The target is a carboxypeptidase regulatory-like domain-containing protein from a Planctomycetota bacterium. Its site spans several strands and neighbouring loops, mixing hydrophobic, polar and charged side chains.

Target sequence: MRSRLAPVASVLAACLLLTGCQRIANVSGTVRVDGKPAKGLIVVFDPQATDAPRGVATTEGDGRYTVRRLGPGAKSGVPIGSYAVKVMADADNPASPKVPASYASGSALSFEVKGGGNTFDIDISNK

The binder is a nanobody, starting from: EVQLLESGGGLVQPGGSLRLSCAASGFPGRTIVMSWVRQAPGKGPEWVSGIFVSGGLTYYADSVKGRFTISRDNSKNTLYLQMNSLRAEDTAVYYCAKYDIDDSSGSIIYYRGQGTLVTVSS

Predicted complex (target, then binder):
Amino acid sequence: MRSRLAPVASVLAACLLLTGCQRIANVSGTVRVDGKPAKGLIVVFDPQATDAPRGVATTEGDGRYTVRRLGPGAKSGVPIGSYAVKVMADADNPASPKVPASYASGSALSFEVKGGGNTFDIDISNK
Amino acid sequence: EVQLLESGGGLVQPGGSLRLSCAASGFPGRTIVMSWVRQAPGKGPEWVSGIFVSGGLTYYADSVKGRFTISRDNSKNTLYLQMNSLRAEDTAVYYCAKYDIDDSSGSIIYYRGQGTLVTVSS
């Protein structure tokens, strides 16, 4: 039974400990393929937490990406937490370089999103 | 004009099936993801499922896994949601949503349709 004896402390503690008060943090980085910045790739941040939104980004000409969460409004950033990170080619973009399937299916890349700014640089080898 | 037009909603009994469609037209950018978002009466919007245009990778909310299937046709102008084993909790307005790249800026632009009502009731 929920207690009414410490409503202020319980509300503050609940907000800090419950997913309903999750903090959103920005995530960016650079993707390189065989040492070179790679434009036209799709980066996916798959959350480990149940029902947390996925993050998505595309890489620009200098290989940089900035993550937005899937959901209404495509808002910037993702909740704090652990993510599996996937990278895939954009089949509809002829400038998109090849990426080994291992970076999408069963990807070993992971990243912990923390409060504040987050940078995750990804180096892909086609060897 | 840019349009996302949902169809296929209606009244269905629990355990039934329904197939939603979304026709997309007039968009100037390249599509990264198409998705379904639903909003039940009195609740906030809930992401249901998404499909990445490149590679065809699909994702589902836990509440619909194993019951719903997202797909696109070969023309890549139409998104579908096959909904099986429907429950009363699936009652909502279902929106087609699109995440496009603006090639000039590299920004991701979000679009959402007007929705189609699904009612699951005996």

Every structure and binding outcome here is computed rather than measured. Numbering runs sequentially along each chain, not by an antibody scheme. Each variant makes a substitution in the template, the best binder so far.

Q: Is Tyr59Glu a good idea or a bad idea for binding?

A: A bad idea; predicted binding drops. Tyr59, in CDR2, lies against the target's Asp46 and Arg54. The glutamate cannot be placed reliably, but losing the ring and bringing a negative charge near Asp46 may both cost something.

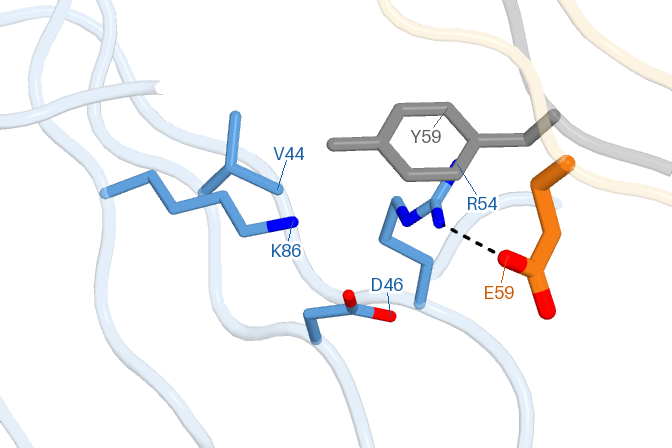
Tyr59Glu near target Asp46, Arg54 and Lys86, with the old side chain gray, the new one orange and target residues blue. Only one of the repeated predictions is pictured each time, with dashes for its possible hydrogen bonds; the description keeps to bonds found in a majority of the models.

Q: Is Gly106Ser neutral as far as binding goes?

A: No, it is predicted to be highly beneficial. Gly106, in CDR3, only grazes target Thr58, whereas serine rests against target Glu60, and binder Ile108 gains contact with target Val56. Serine may also steady the loop, being less flexible than glycine. This variant becomes the template.

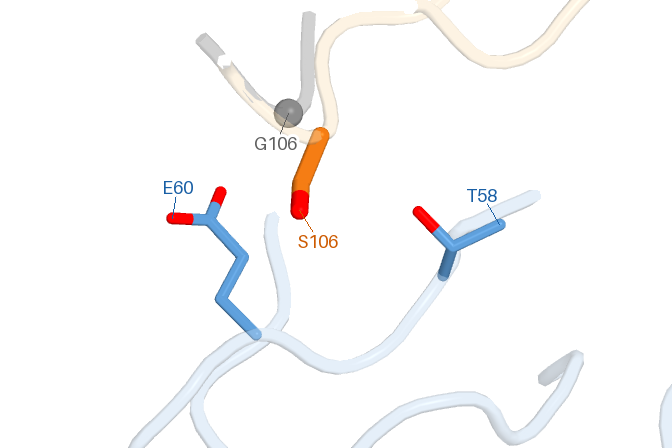
Gly106Ser beside target Thr58 and Glu60.

Q: What is the expected outcome of Ile108Phe relative to the template?

A: Binding is likely much impaired. Ile108, in CDR3, touches target Val56 and Arg68. Phenylalanine keeps both and adds target Ala57, so the contacts do not explain the loss.

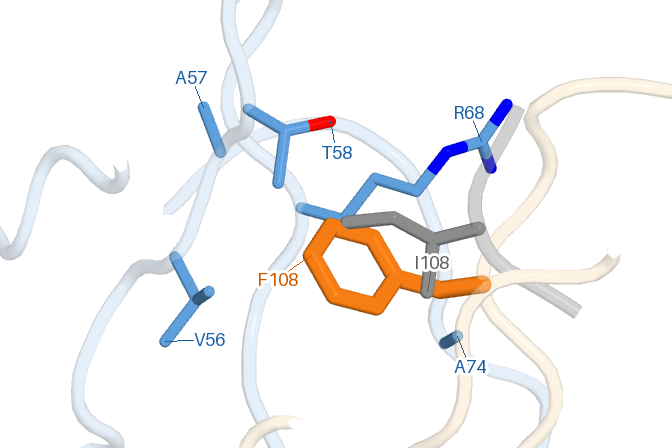
Ile108Phe with target Val56, Ala57 and Arg68.

Q: If the template acquires Ile108Leu, which way does binding move?

A: Downward, by prediction. Leucine retains target Arg68 but loses Val56, and binder Ser106 loses target Glu60. Since leucine and isoleucine are the same size, their different branching is a plausible cause.

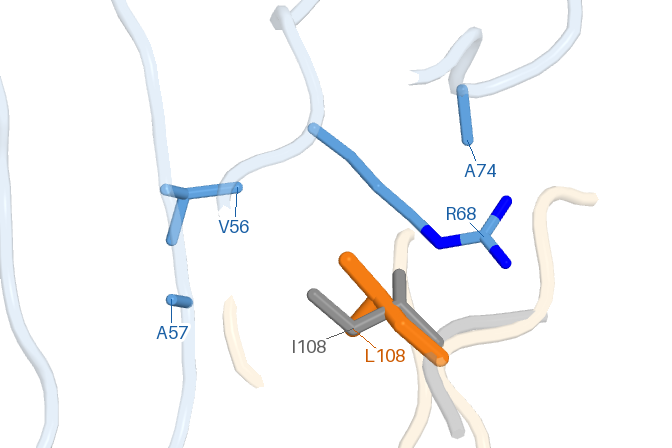
Ile108Leu near target Val56 and Arg68.

Q: With Ser54Leu swapped in, does the binder hold the target any differently?

A: Yes, its modelled hold is far weaker. Ser54, in CDR2, hydrogen-bonds to the backbone of target Ala91. Leucine's position is uncertain, but its side chain cannot make that bond and may crowd the target loop.

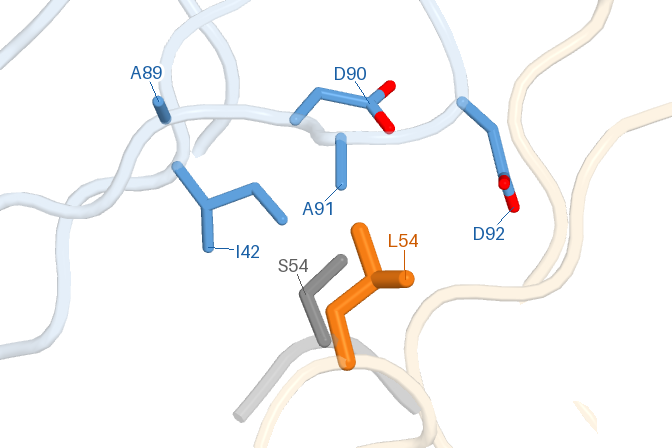
Ser54Leu beside target Ala89, Asp90 and Ala91.

Q: Would Ile108Trp help or hurt the interaction?

A: Neither, really, in the prediction, so isoleucine stays. Tryptophan keeps target Val56 and Arg68 and reaches Ala57 and Thr58, while binder Phe52 gains target Met88. Broader contact brings no clear benefit, and tolerance of this larger ring suggests that bulk alone is not phenylalanine's problem.

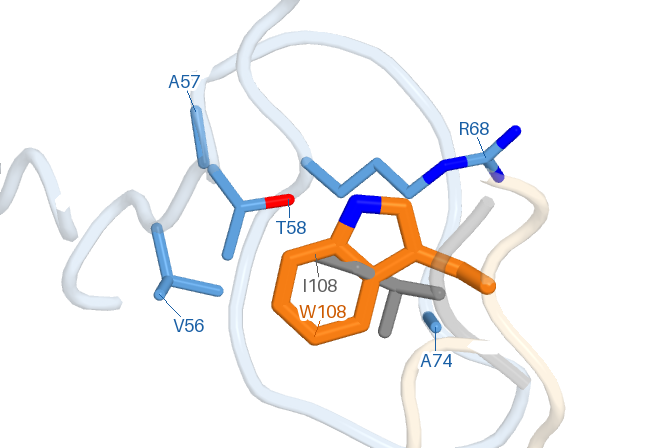
Ile108Trp with target Val56, Ala57, Thr58 and Arg68.

Q: How about Ser107Asp: good idea or bad?

A: A good idea; computed affinity rises. Ser107, in CDR3, has no lasting partner on the target, while aspartate forms a salt bridge with target Arg68. That charge pairing apparently outweighs the loss of binder Ser106's contact with target Glu60. The substitution is carried forward.

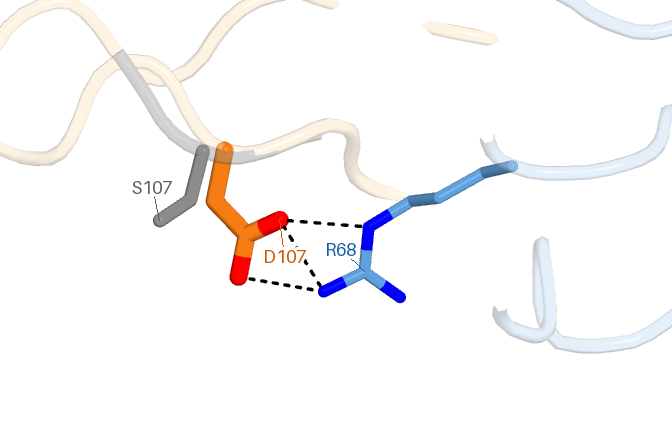
Ser107Asp next to target Arg68.

Q: Is Ile101Ser a neutral change?

A: No, it is expected to be beneficial, and it joins the template. Ile101, in CDR3, leans on target Thr58; serine hydrogen-bonds to it instead. Binder Ser54 and Ser106 gain hydrogen bonds to target Asp90 and Glu60, respectively. Ser54 gives up its bond to the target's Ala89 backbone, and contact with target Met88 passes from Ser54 to binder Phe52. A small polar residue may suit Thr58 while letting the neighbouring loops resettle.

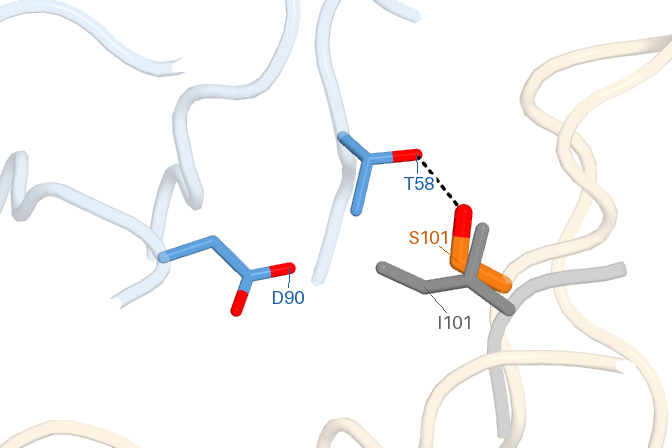
Ile101Ser with target Thr58 and Asp90.

Q: How is Tyr59Arg expected to compare with the template?

A: Binding is likely far poorer. Tyrosine here lies against target Asp46 and Arg54 and hydrogen-bonds to target Lys86. Arginine makes a salt bridge with Asp46, but loses the Lys86 bond and puts its positive charge beside Arg54. With glutamate also disfavored, this patch of mixed charges seems to prefer a neutral aromatic.

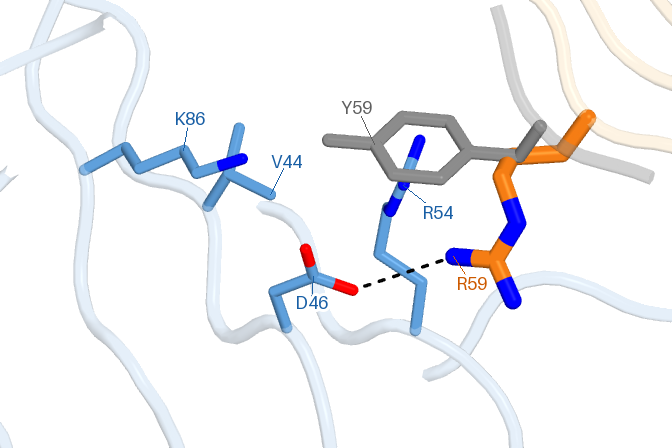
Tyr59Arg among target Asp46, Arg54 and Lys86.

Q: Suppose the template takes on Tyr99Leu. Where does binding go?

A: Sharply downward, the prediction says. Tyr99, in CDR3, covers target Leu70, Gly71 and Ala74 and hydrogen-bonds to the Gly71 backbone. Leucine, shorter and lacking a hydroxyl, keeps only Ala74. Binder Ser54 and Asp107 also lose their links to target Asp90 and Arg68, and binder Lys65 nears the like-charged target Arg54. Tyrosine may therefore help position the whole nanobody.

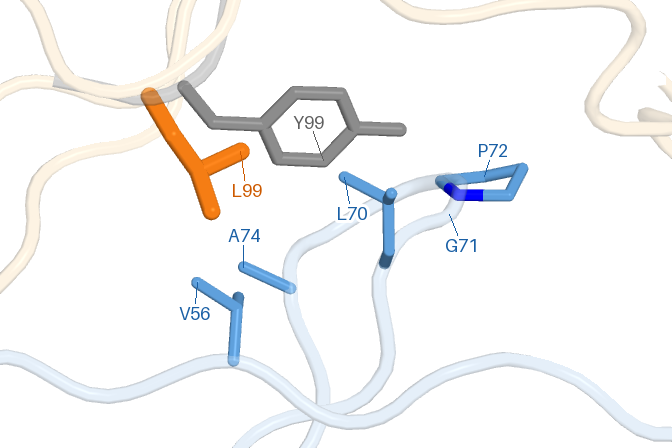
Tyr99Leu beside target Leu70, Gly71 and Ala74.

Q: Does Val53Ile change the binder's hold?

A: Not really; predicted binding is about the same, and valine stays. Either residue at this CDR2 position only brushes target Asp92, so the extra carbon probably has little to act on.

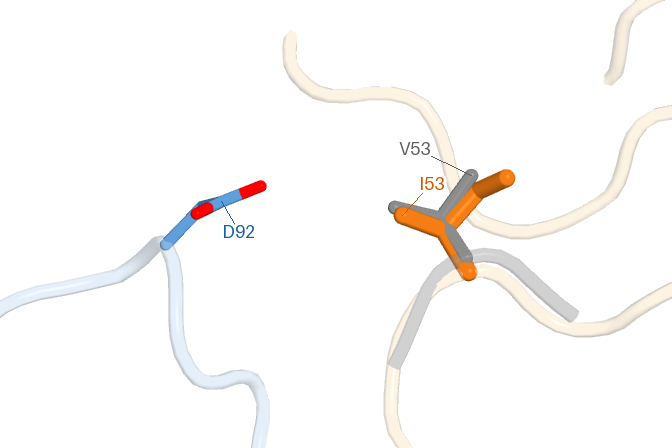
Val53Ile near target Asp92.

Q: Does Ser54Thr help or hurt?

A: Neither, as modelled, and the template keeps serine. Threonine preserves the hydrogen bond to target Asp90 and sits against that residue, but loses the bond to the target's Ala91 backbone. Its modest size and hydroxyl may explain why it is tolerated where leucine is not.

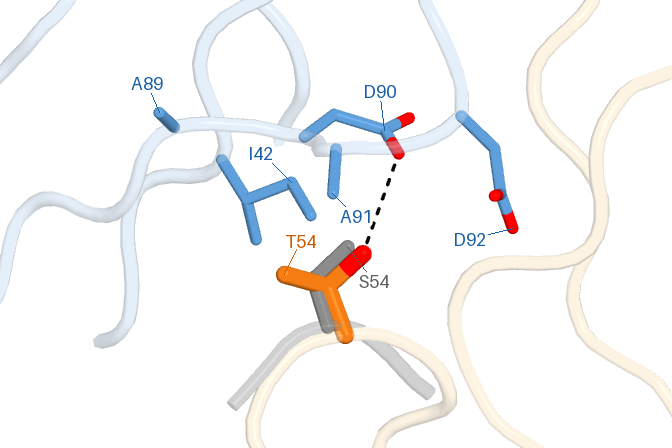
Ser54Thr with target Asp90 and Ala91.

Q: Good idea or bad idea for binding: Ile32Phe?

A: A bad idea; predicted binding falls steeply. Ile32, in CDR1, meets target Ile42 and Thr58, and phenylalanine trades Ile42 for target Val56. Binder Ser54 switches its hydrogen bond from target Asp90 to the Ala89 backbone, while binder Val37 and Ser101 settle against target Pro72 and Thr58, respectively. The ring seems to push the interface into a less favorable fit.

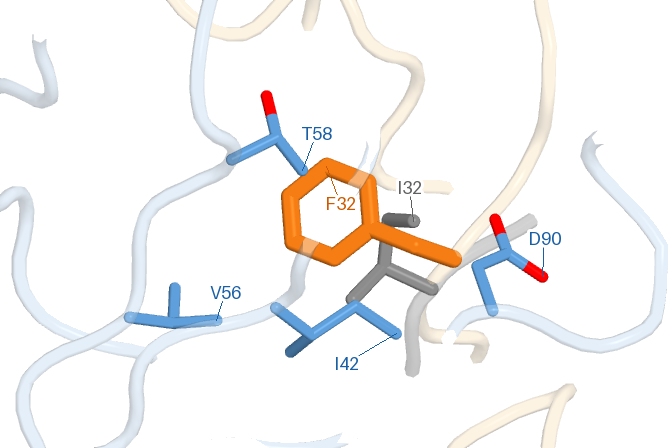
Ile32Phe among target Ile42, Val56 and Thr58.

Q: Is Tyr110Thr neutral for binding?

A: No, it is predicted to be detrimental. Tyr110, in CDR3, lies over target Pro72 and Gly73, whereas threonine touches target Gly73 and Ala74. Aromatic rings often stack well on proline, so losing Pro72 is a plausible cause.

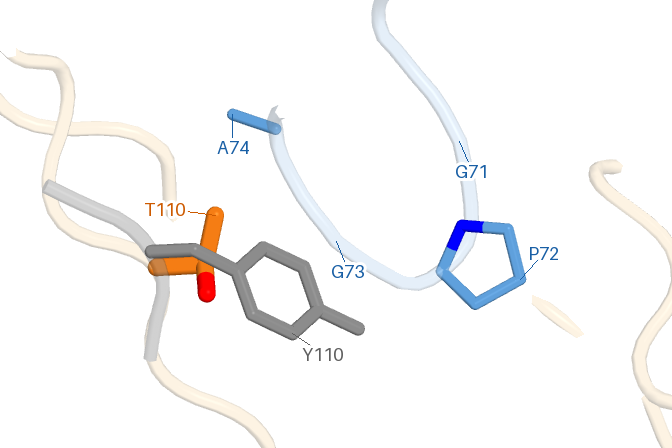
Tyr110Thr beside target Pro72, Gly73 and Ala74.

Q: What binding outcome is expected for Ile108Arg against the template?

A: Most likely a severe impairment. Ile108 now rests against target Arg68. The new arginine has no dependable placement, but repulsion from Arg68 is a reasonable guess.

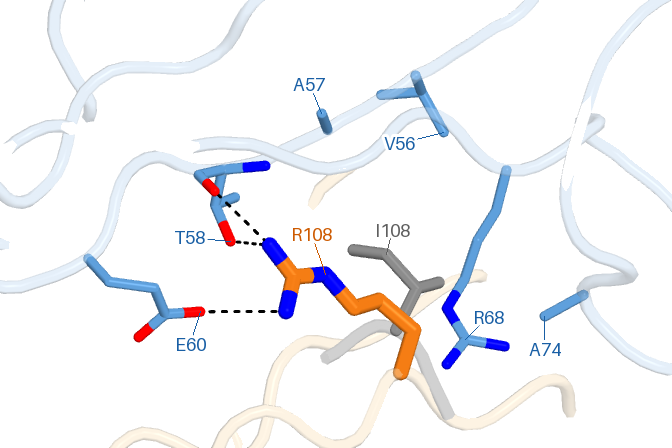
Ile108Arg near target Val56, Glu60 and Arg68.

The best design overall is Ile101Ser/Gly106Ser/Ser107Asp, which has a confidently modelled interface and is predicted to bind far better than the start.

Its sequence: EVQLLESGGGLVQPGGSLRLSCAASGFPGRTIVMSWVRQAPGKGPEWVSGIFVSGGLTYYADSVKGRFTISRDNSKNTLYLQMNSLRAEDTAVYYCAKYDSDDSSSDIIYYRGQGTLVTVSS

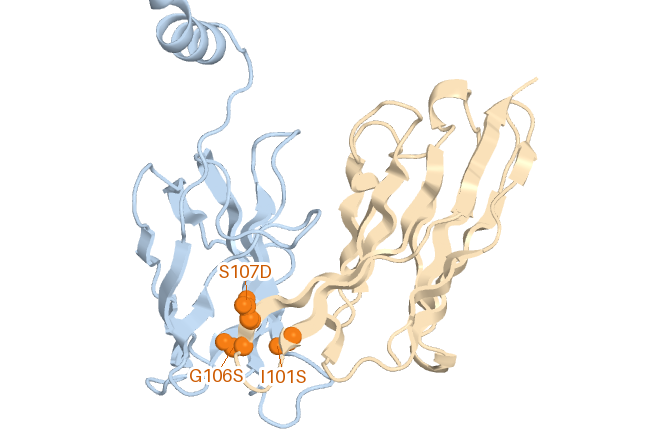
The final complex, with the target pale blue, the binder pale orange and the side chains that differ from the start as orange spheres.

For this target, the predictions favor tyrosines at binder positions 59, 99 and 110, the first on the target's Asp46, Arg54 and Lys86, the others along its loop from Leu70 to Ala74. They favor isoleucine at 32, against target Ile42, and at 108, against target Arg68, where tryptophan is also tolerated. Binder Phe52 adds hydrophobic contact and binder Arg30 a salt bridge to target Asp90, though neither is varied.

Around these, the predictions favor small polar side chains with matching target partners: serine or threonine at 54 for Asp90, serine at 101 for Thr58, serine at 106 for Glu60, and aspartate at 107 for Arg68. They argue against either charge at 59, leucine at 54, phenylalanine at 32, smaller replacements for the rings at 99 and 110, and phenylalanine, leucine or arginine at 108.